Researcher: The target is a DUF222 domain-containing protein from Pseudoclavibacter, possibly just one domain of it, and the binder is a nanobody.

Target sequence: MVHELVARRRVLDAALVEIAGELLRREGETPRSETVARKAGFRNLPAMFEQVLGVKPVEANTLVKVAEATRERMSVTGEPIPPAYAEVSRAVASGVMSVAQAAAITKGLEQTRNRVDVEDVARAEAELVASAC

Starting nanobody: QVQLVESGGGLVQPGGSLRLSCVDSRSIFYTSTRNWYRQAPGKERELVAALFGDSKLKYADSVKGRFTISRDNAKNTVYLQMRDLKPEDTAVYYCNLESKIDDDDDPWGQGTQVTVSS

Structure prediction before any mutation:
């Protein structure tokens, strides 16, 4: 019973991360004064999620940061670019990783990203995802 | 806090080219706007080019067709490719990051001098 409830929560978390990612994509393409959050009366997207979901600021910030780290991206020529953390994205989307686990992995990798090659970051990501799952 | 570092400025003859770089040591700013501004002596700082989010571009009318903003996501670097430079392009060029997610100050670089002279 508990395992089934966790699995269902993971599916809902994945959907919420996906929605947050789409809103981030839209906000990125507008001036700050015209963002979805600003039009809805919030200073930014985390503040909007804090109110809409009834969660603490840290939880709303965590959701938005995970969504930014795992969303599909676009090049200036309109070609898709993989997420910044593709292994984490797949793990969250497939329901095997919680938002909290994804946040811990992405936060840790962000702290080292500027000191190592992109290939080393990708390898470390894959190892951390495999270990967490 | 993380600093933005511009480079690539210099002295060039009219019609020449330069590529400016702006490195941000932080990683995820895909929803942020990456801006290039310039300020000539005695003038106000003006927007030159902007990259909104992943892919939406904006240029000042005075540089359209001559300047191109681009990004290398792997290196967290934004470029301003400048071609067909003119004396009126002489200025200090600044990069700036406009965040829409964090409630941080918008960081600026120290600037890089571009001088277009015969």
């Amino acid at each position: 019973m508990v395992h089934e409830l966790v699995a269902r929560r993971r599916v809902l978390d994945a959907a919420l991360v996906e929605i947050a990612g789409e809103l981030l994509r839209r906000e990125g393409e507008t001036p700050r004064s015209e963002t979805v959050a600003r039009k809805a009366g919030f200073r930014n997207l985390p503040a909007m999620f804090e109110q809409v979901l009834g969660v603490k600021p840290v939880e709303a910030n965590t959701l938005v940061k995970v969504a930014e780290a795992t969303r599909e991206r676009m090049s200036v020529t309109g070609e898709p670019i993989p997420p910044a953390y593709a292994e984490v994205s797949r793990a969250v989307a497939s329901g095997v990783m919680s938002v909290a686990q994804a946040a811990a992995i992405t936060k840790g990798l962000e702290q080292t990203r500027n000191r190592v090659d992109v290939e080393d970051v990708a390898r470390a990501e894959a190892e951390l995802v495999a270990s967490a799952c | 806090q993380v600093q933005l570092v511009e480079s690539g400025g210099g002295l060039v003859q009219p019609g020449g080219s330069l590529r400016l770089s702006c490195v941000d040591s932080r990683s995820i700013f895909y929803t942020s706007t990456r801006n290039w501004y310039r300020q000539a002596p005695g003038k106000e700082r003006e927007l030159v080019a902007a990259l909104f989010g992943d892919s939406k571009l904006k240029y000042a009318d005075s540089v359209k067709g001559r300047f191109t903003i681009s990004r290398d996501n792997a290196k967290n670097t934004v470029y301003l490719q400048m071609r067909d430079l003119k004396p009126e392009d002489t200025a200090v060029y600044y990069c700036n990051l406009e965040s829409k997610i964090d409630d941080d100050d918008d960081p600026w670089g120290q600037g890089t001098q571009v001088t277009v002279s015969s």

What is the site like?

Modeller: It spans helices, loops and strands, mixing charged residues such as R32, E68 and R71 with nonpolar L24, V64 and V76. All three of the nanobody's CDR loops reach it. Numbering runs sequentially along each chain, without an antibody scheme. Every structure and binding effect here is computed rather than measured.

Researcher: Each step mutates the incumbent, the best design so far. Is S55->D in CDR2 worth it?

Modeller: Probably not; binding is predicted to fall. Binder S55 rests against target V76, and the variant has no reliable pose. A carboxylate may be unwelcome beside that nonpolar side chain.

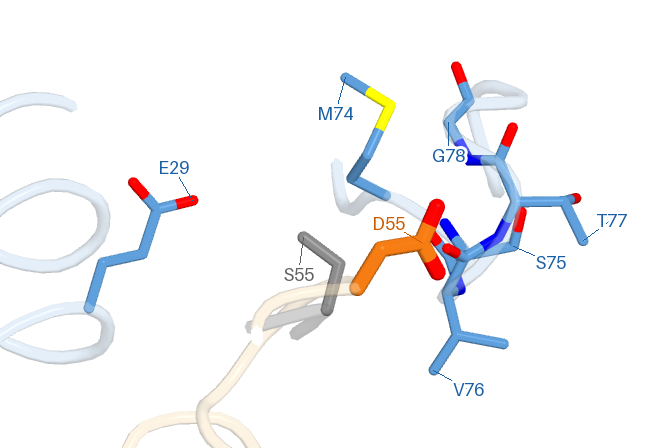
S55->D laid onto the earlier pose near target V76, with the old side chain gray, the new orange and target residues blue. Each close-up shows one of several predicted models, with close polar atoms joined by dashes; the description keeps to bonds found in a majority of the models.

Researcher: Characterise the outcome of T31->V in CDR1.

Modeller: Predicted binding is about unchanged. Valine keeps the backbone hydrogen bond to target E68 but loses threonine's side-chain bond and its packing on target L24 and E68. Binder Y30 also loses its backbone bond to E68. The contacts don't explain why this costs so little.

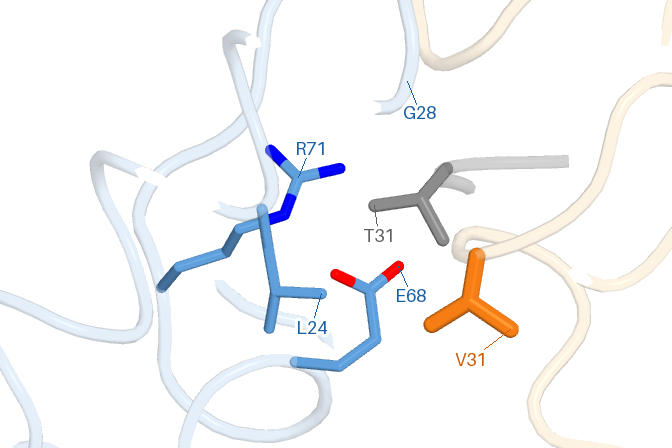
T31->V beside target L24 and E68.

Researcher: What do S27->F in CDR1 and E98->G in CDR3 do to affinity?

Modeller: They reduce it sharply in the prediction, leaving no credible pose. Binder S27 hydrogen-bonds to target E110, and binder E98 forms a salt bridge with target R32. Neither new side chain can do the same, and either could be responsible.

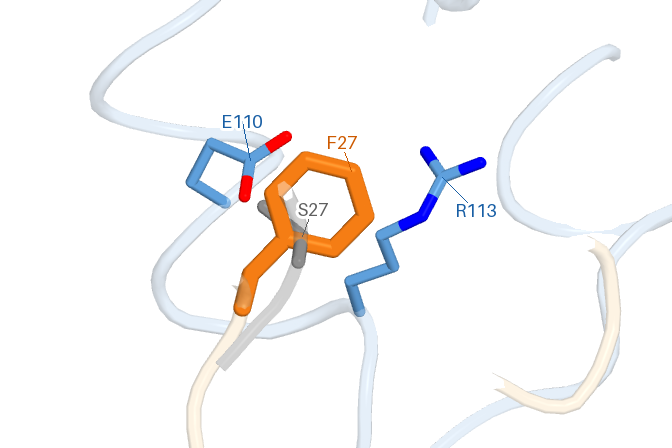
S27->F laid onto the earlier pose near target E110 and R113.

Researcher: Do E98->D and I101->R, both in CDR3, strengthen or weaken binding?

Modeller: They are predicted to weaken it, and the pose is uncertain. The shorter aspartate may struggle to reach target R32, while arginine puts a charge where isoleucine meets target L24 and V64. The two effects can't be separated.

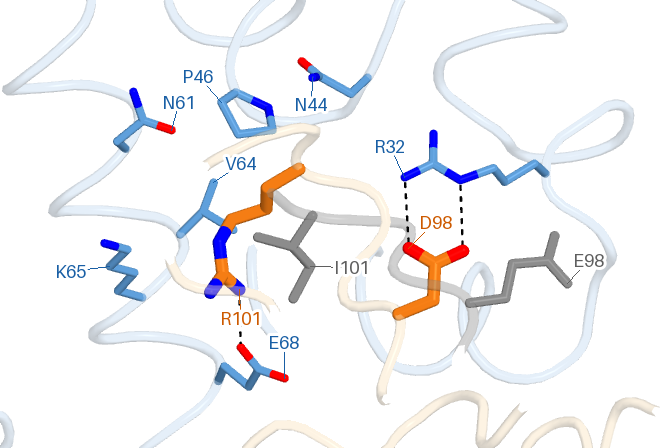
E98->D and I101->R near target R32, V64 and E68.

Researcher: Could F52->L in CDR2 cost the binder some grip?

Modeller: No, the modelled grip tightens, and this becomes the incumbent. Phenylalanine lies against target E29 and T30, leucine against E29 alone. The smaller side chain may fit this loop more easily, though no added contact explains the gain.

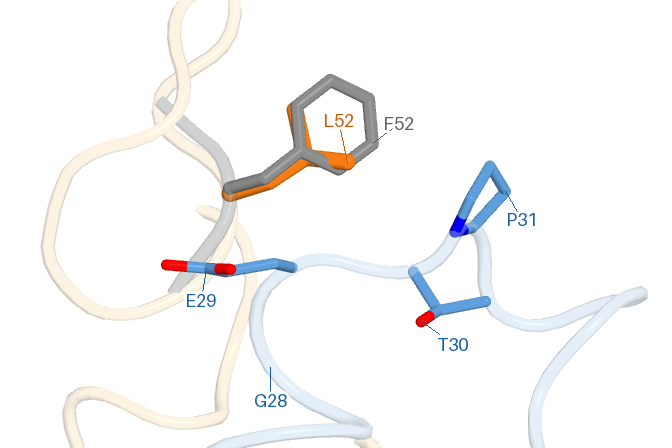
F52->L beside target E29 and T30.

Researcher: Would ordering F29->R in CDR1 give me a better binder?

Modeller: No, an equivalent one is expected. Phenylalanine only grazes target K65 and E68, and arginine only grazes E68, forming no salt bridge. Binder D102 loses its bridge to K65, apparently at little cost.

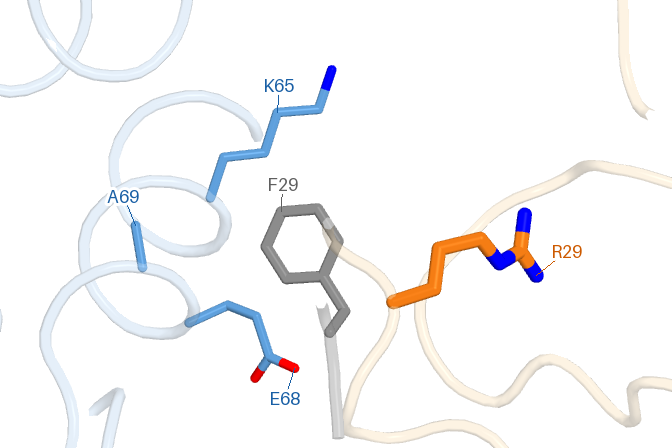
F29->R near target K65 and E68.

Researcher: Are I101->L and D103->T in CDR3 worth it?

Modeller: Not for binding; no change is expected. Leucine keeps the packing on target L24 and V64 and adds a backbone bond to target N44. Threonine still touches target R43 but gives up the salt bridge. Binder K100 gains contact with target R32 and T35, while binder D102 loses its bridge to K65. Gains and losses may cancel.

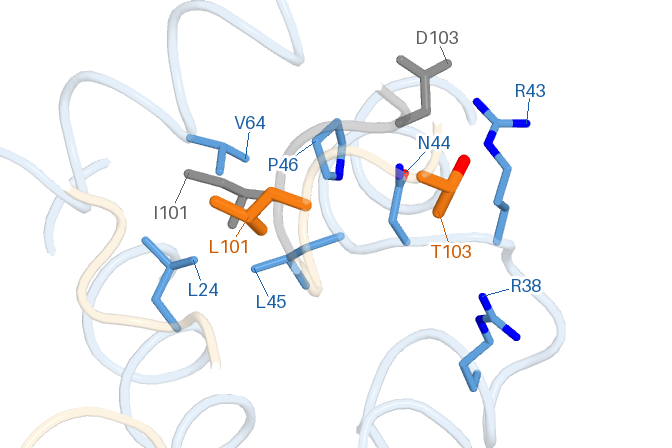
I101->L and D103->T among target L24, R43, N44 and V64.

Researcher: Characterise the outcome of S27->Y.

Modeller: Computed binding is essentially unchanged. In the incumbent, serine only brushes target E110, and tyrosine finds no lasting contact. An aromatic ring seems tolerated here, which casts suspicion on E98->G in the earlier pair without proving it.

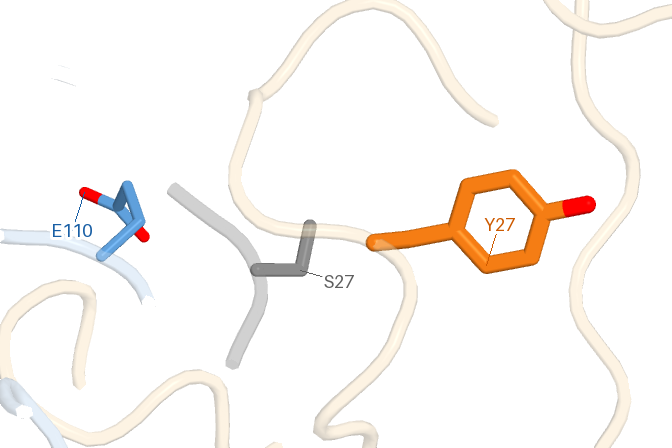
S27->Y near target E110.

Researcher: What do I101->L and D105->Y in CDR3 do to affinity?

Modeller: They raise predicted affinity, and both are carried forward. Leucine again sits on target L24 and V64 and bonds to N44, while neither residue at 105 holds a steady contact. Binder Y30 gains packing on target E68 and A84, and binder T31 bonds to L24's backbone, though contacts with target E29, M74 and K65 are lost. The benefit may be indirect, and neither mutation is tested alone.

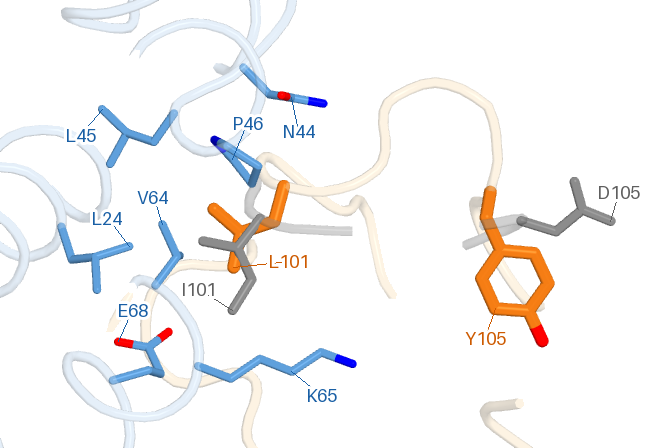
I101->L and D105->Y, with target L24, N44 and V64.

Researcher: Does S99->N in CDR3 strengthen or weaken binding?

Modeller: It is predicted to strengthen it, so asparagine joins the incumbent. Both residues hydrogen-bond to target R32 through their backbone, so the contacts leave the gain unexplained.

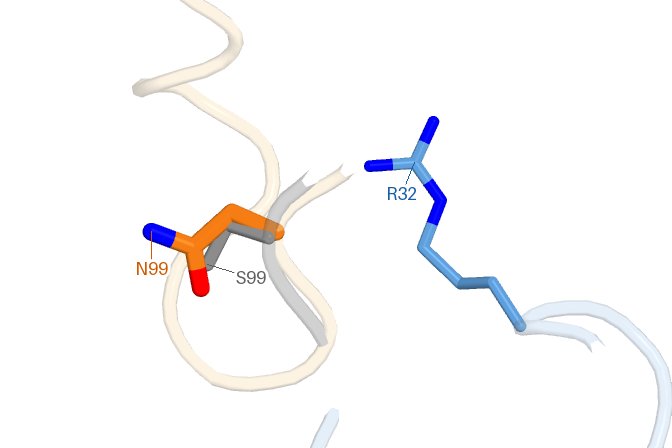
S99->N beside target R32.

Researcher: Could D54->N in CDR2 and K100->N in CDR3 cost some grip?

Modeller: Yes, the modelled grip loosens greatly, and no dependable pose remains. Binder D54 forms a salt bridge with target R71 and leans on target R73. Binder K100 bonds to the backbone of target E27 and T30 and lies along R32 and T35. Asparagine removes both charges and lysine's reach, and either change might be decisive.

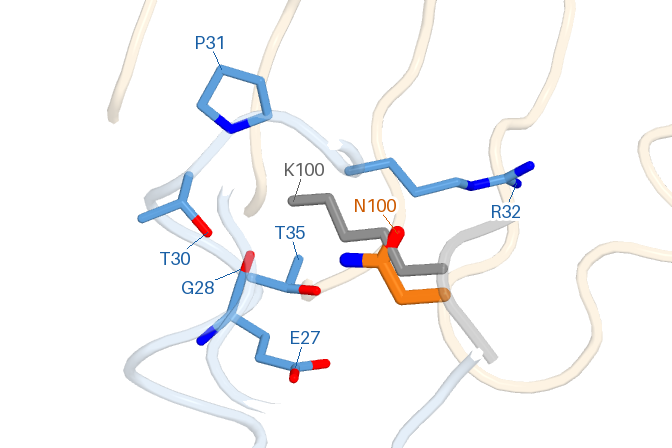
K100->N near target E27, T30, R32 and T35.

Researcher: Would ordering D54->Y with K100->W give me a better binder?

Modeller: No, a far worse one is predicted, again without a trustworthy pose. Tyrosine can't form the salt bridge with target R71, and tryptophan is a poor substitute for a slender amine reaching backbone carbonyls. Bulk apparently can't replace this pair of charges.

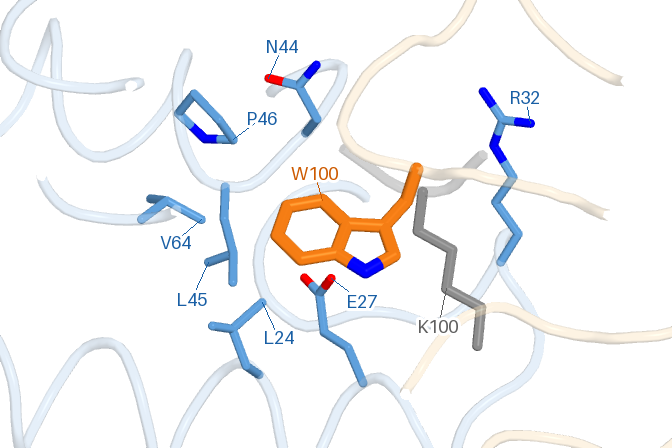
K100->W near target L24, E27 and R32.

Researcher: Are F29->S and Y30->W in CDR1 worth it?

Modeller: Probably, yes. A gain is predicted, and both enter the incumbent. Serine hydrogen-bonds to target E68, which phenylalanine merely skims. Tryptophan keeps the backbone bond to E68 and the packing on target R73, and its larger ring trades packing on E68 and A84 for target I81. Binder D54 also regains contact with target M74, including a bond to its backbone, while binder I28 leaves E68. Either mutation could supply the gain.

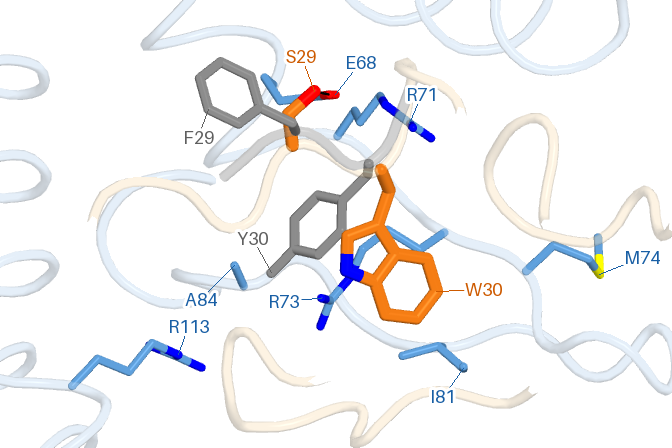
F29->S and Y30->W among target E68, R73, I81 and A84.

Researcher: Characterise the outcome of S29->N with N99->E.

Modeller: Predicted binding stays about level. Asparagine loses serine's bond to target E68, and glutamate keeps the backbone bond to target R32 without adding a salt bridge. Binder L101 lets go of target N44 and V64, but binder D102 picks up N44 and binder D103 bridges to R43, perhaps compensating.

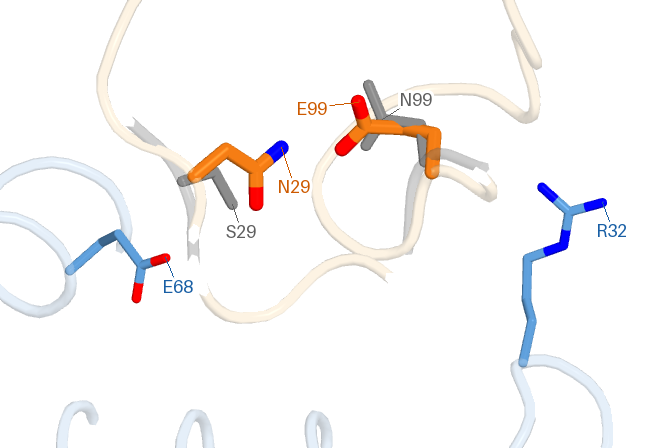
S29->N and N99->E near target E68 and R32.

Researcher: What does N99->D do to affinity?

Modeller: It reduces predicted affinity. The backbone bond to target R32 persists, again with no salt bridge. Farther off, binder T31 loses its bond to target R71 and framework A74 its bond to target R113, suggesting a shifted fit. Charge alone is a doubtful explanation, since glutamate is tolerated in the previous pair.

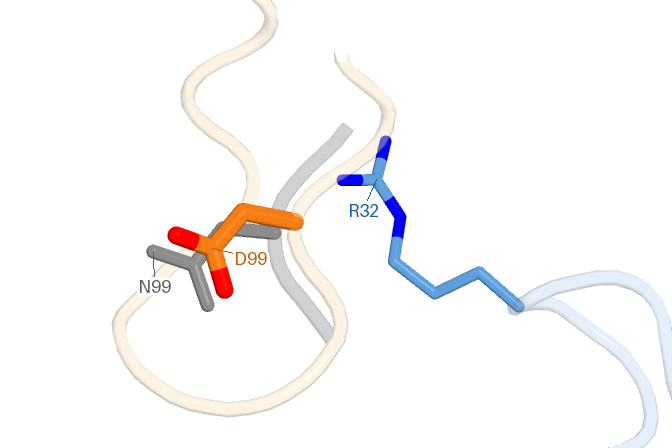
N99->D beside target R32.

Researcher: Do S29->L and W30->Y strengthen or weaken binding?

Modeller: They are predicted to weaken it. Leucine can't make serine's bond to target E68, and tyrosine gives up target I81 for E68 and A84. Binder D54 gains a salt bridge with target R73, but CDR2 loses contacts with target M74 and V76, and the binder's own R71 comes near target R73, a like charge. Tryptophan may be the greater loss, since the S29->N variant also lacks the E68 bond and holds level, but neither mutation is isolated.

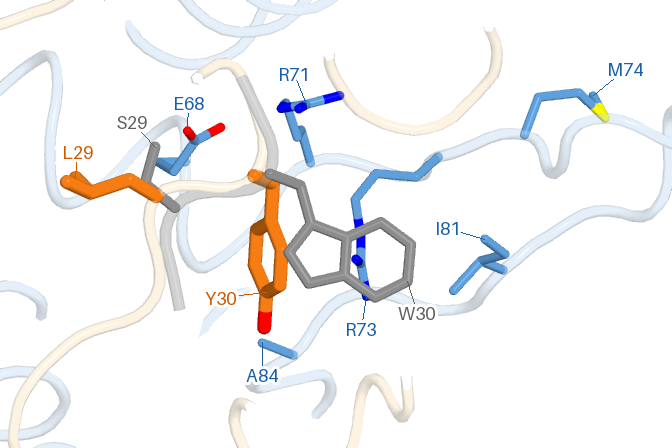
S29->L and W30->Y among target E68, R73, I81 and A84.

Researcher: Could L52->A in CDR2 and L101->P in CDR3 cost some grip?

Modeller: Yes, the predicted grip loosens severely, with no convincing pose. Binder L52 now rests on target P31, which alanine may be too short to reach. Proline lacks a backbone NH and constrains the loop, which could disrupt both the bond to target N44 and the packing on L24 and V64. Either or both may be responsible.

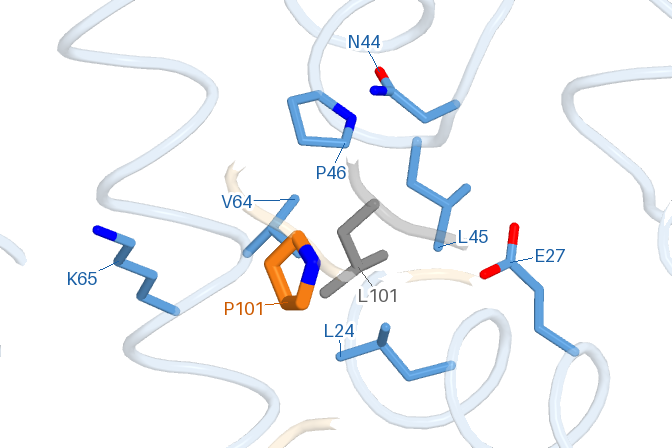
L101->P near target L24, N44 and V64.

Researcher: Which design is best overall?

Modeller: The one carrying F29->S, Y30->W, F52->L, S99->N, I101->L and D105->Y. It is predicted to bind far better than the start, with a confidently modelled interface.

Final nanobody: QVQLVESGGGLVQPGGSLRLSCVDSRSISWTSTRNWYRQAPGKERELVAALLGDSKLKYADSVKGRFTISRDNAKNTVYLQMRDLKPEDTAVYYCNLENKLDDDYDPWGQGTQVTVSS

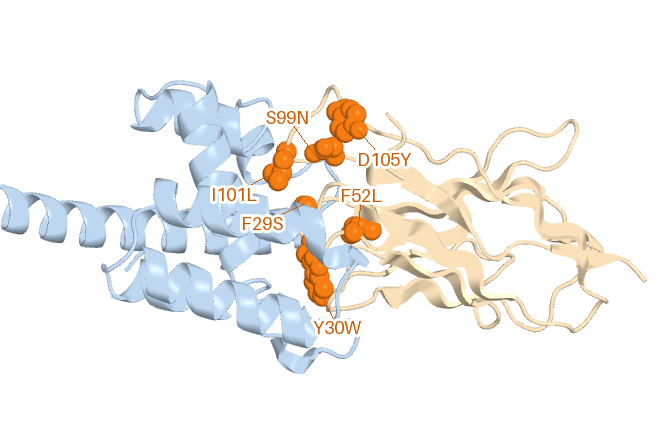
The final complex, with the target pale blue, the binder pale orange and side chains that differ from the start as orange spheres.

Researcher: So what does this target want from a binder?

Modeller: The predictions favor charged anchors alongside well-fitted nonpolar side chains. In the binder, that means D54 against target R71, K100 reaching the backbone of E27 and T30, and E98 beside R32. They favor leucine at 52 on target P31 and at 101 on L24 and V64. CDR1 does best with small, polar S29 bonding to target E68 and broad, aromatic W30 on R73 and I81, and CDR3 with asparagine at 99. Binder framework residues add hydrogen bonds to target E110, R113, N114 and V116, while position 27 seems permissive.

They disfavor aspartate at 55 or 99. Replacing both charges at 54 and 100, shortening 98, shrinking 52 to alanine, and putting arginine or proline at 101 also look risky, though that evidence comes only from paired mutations.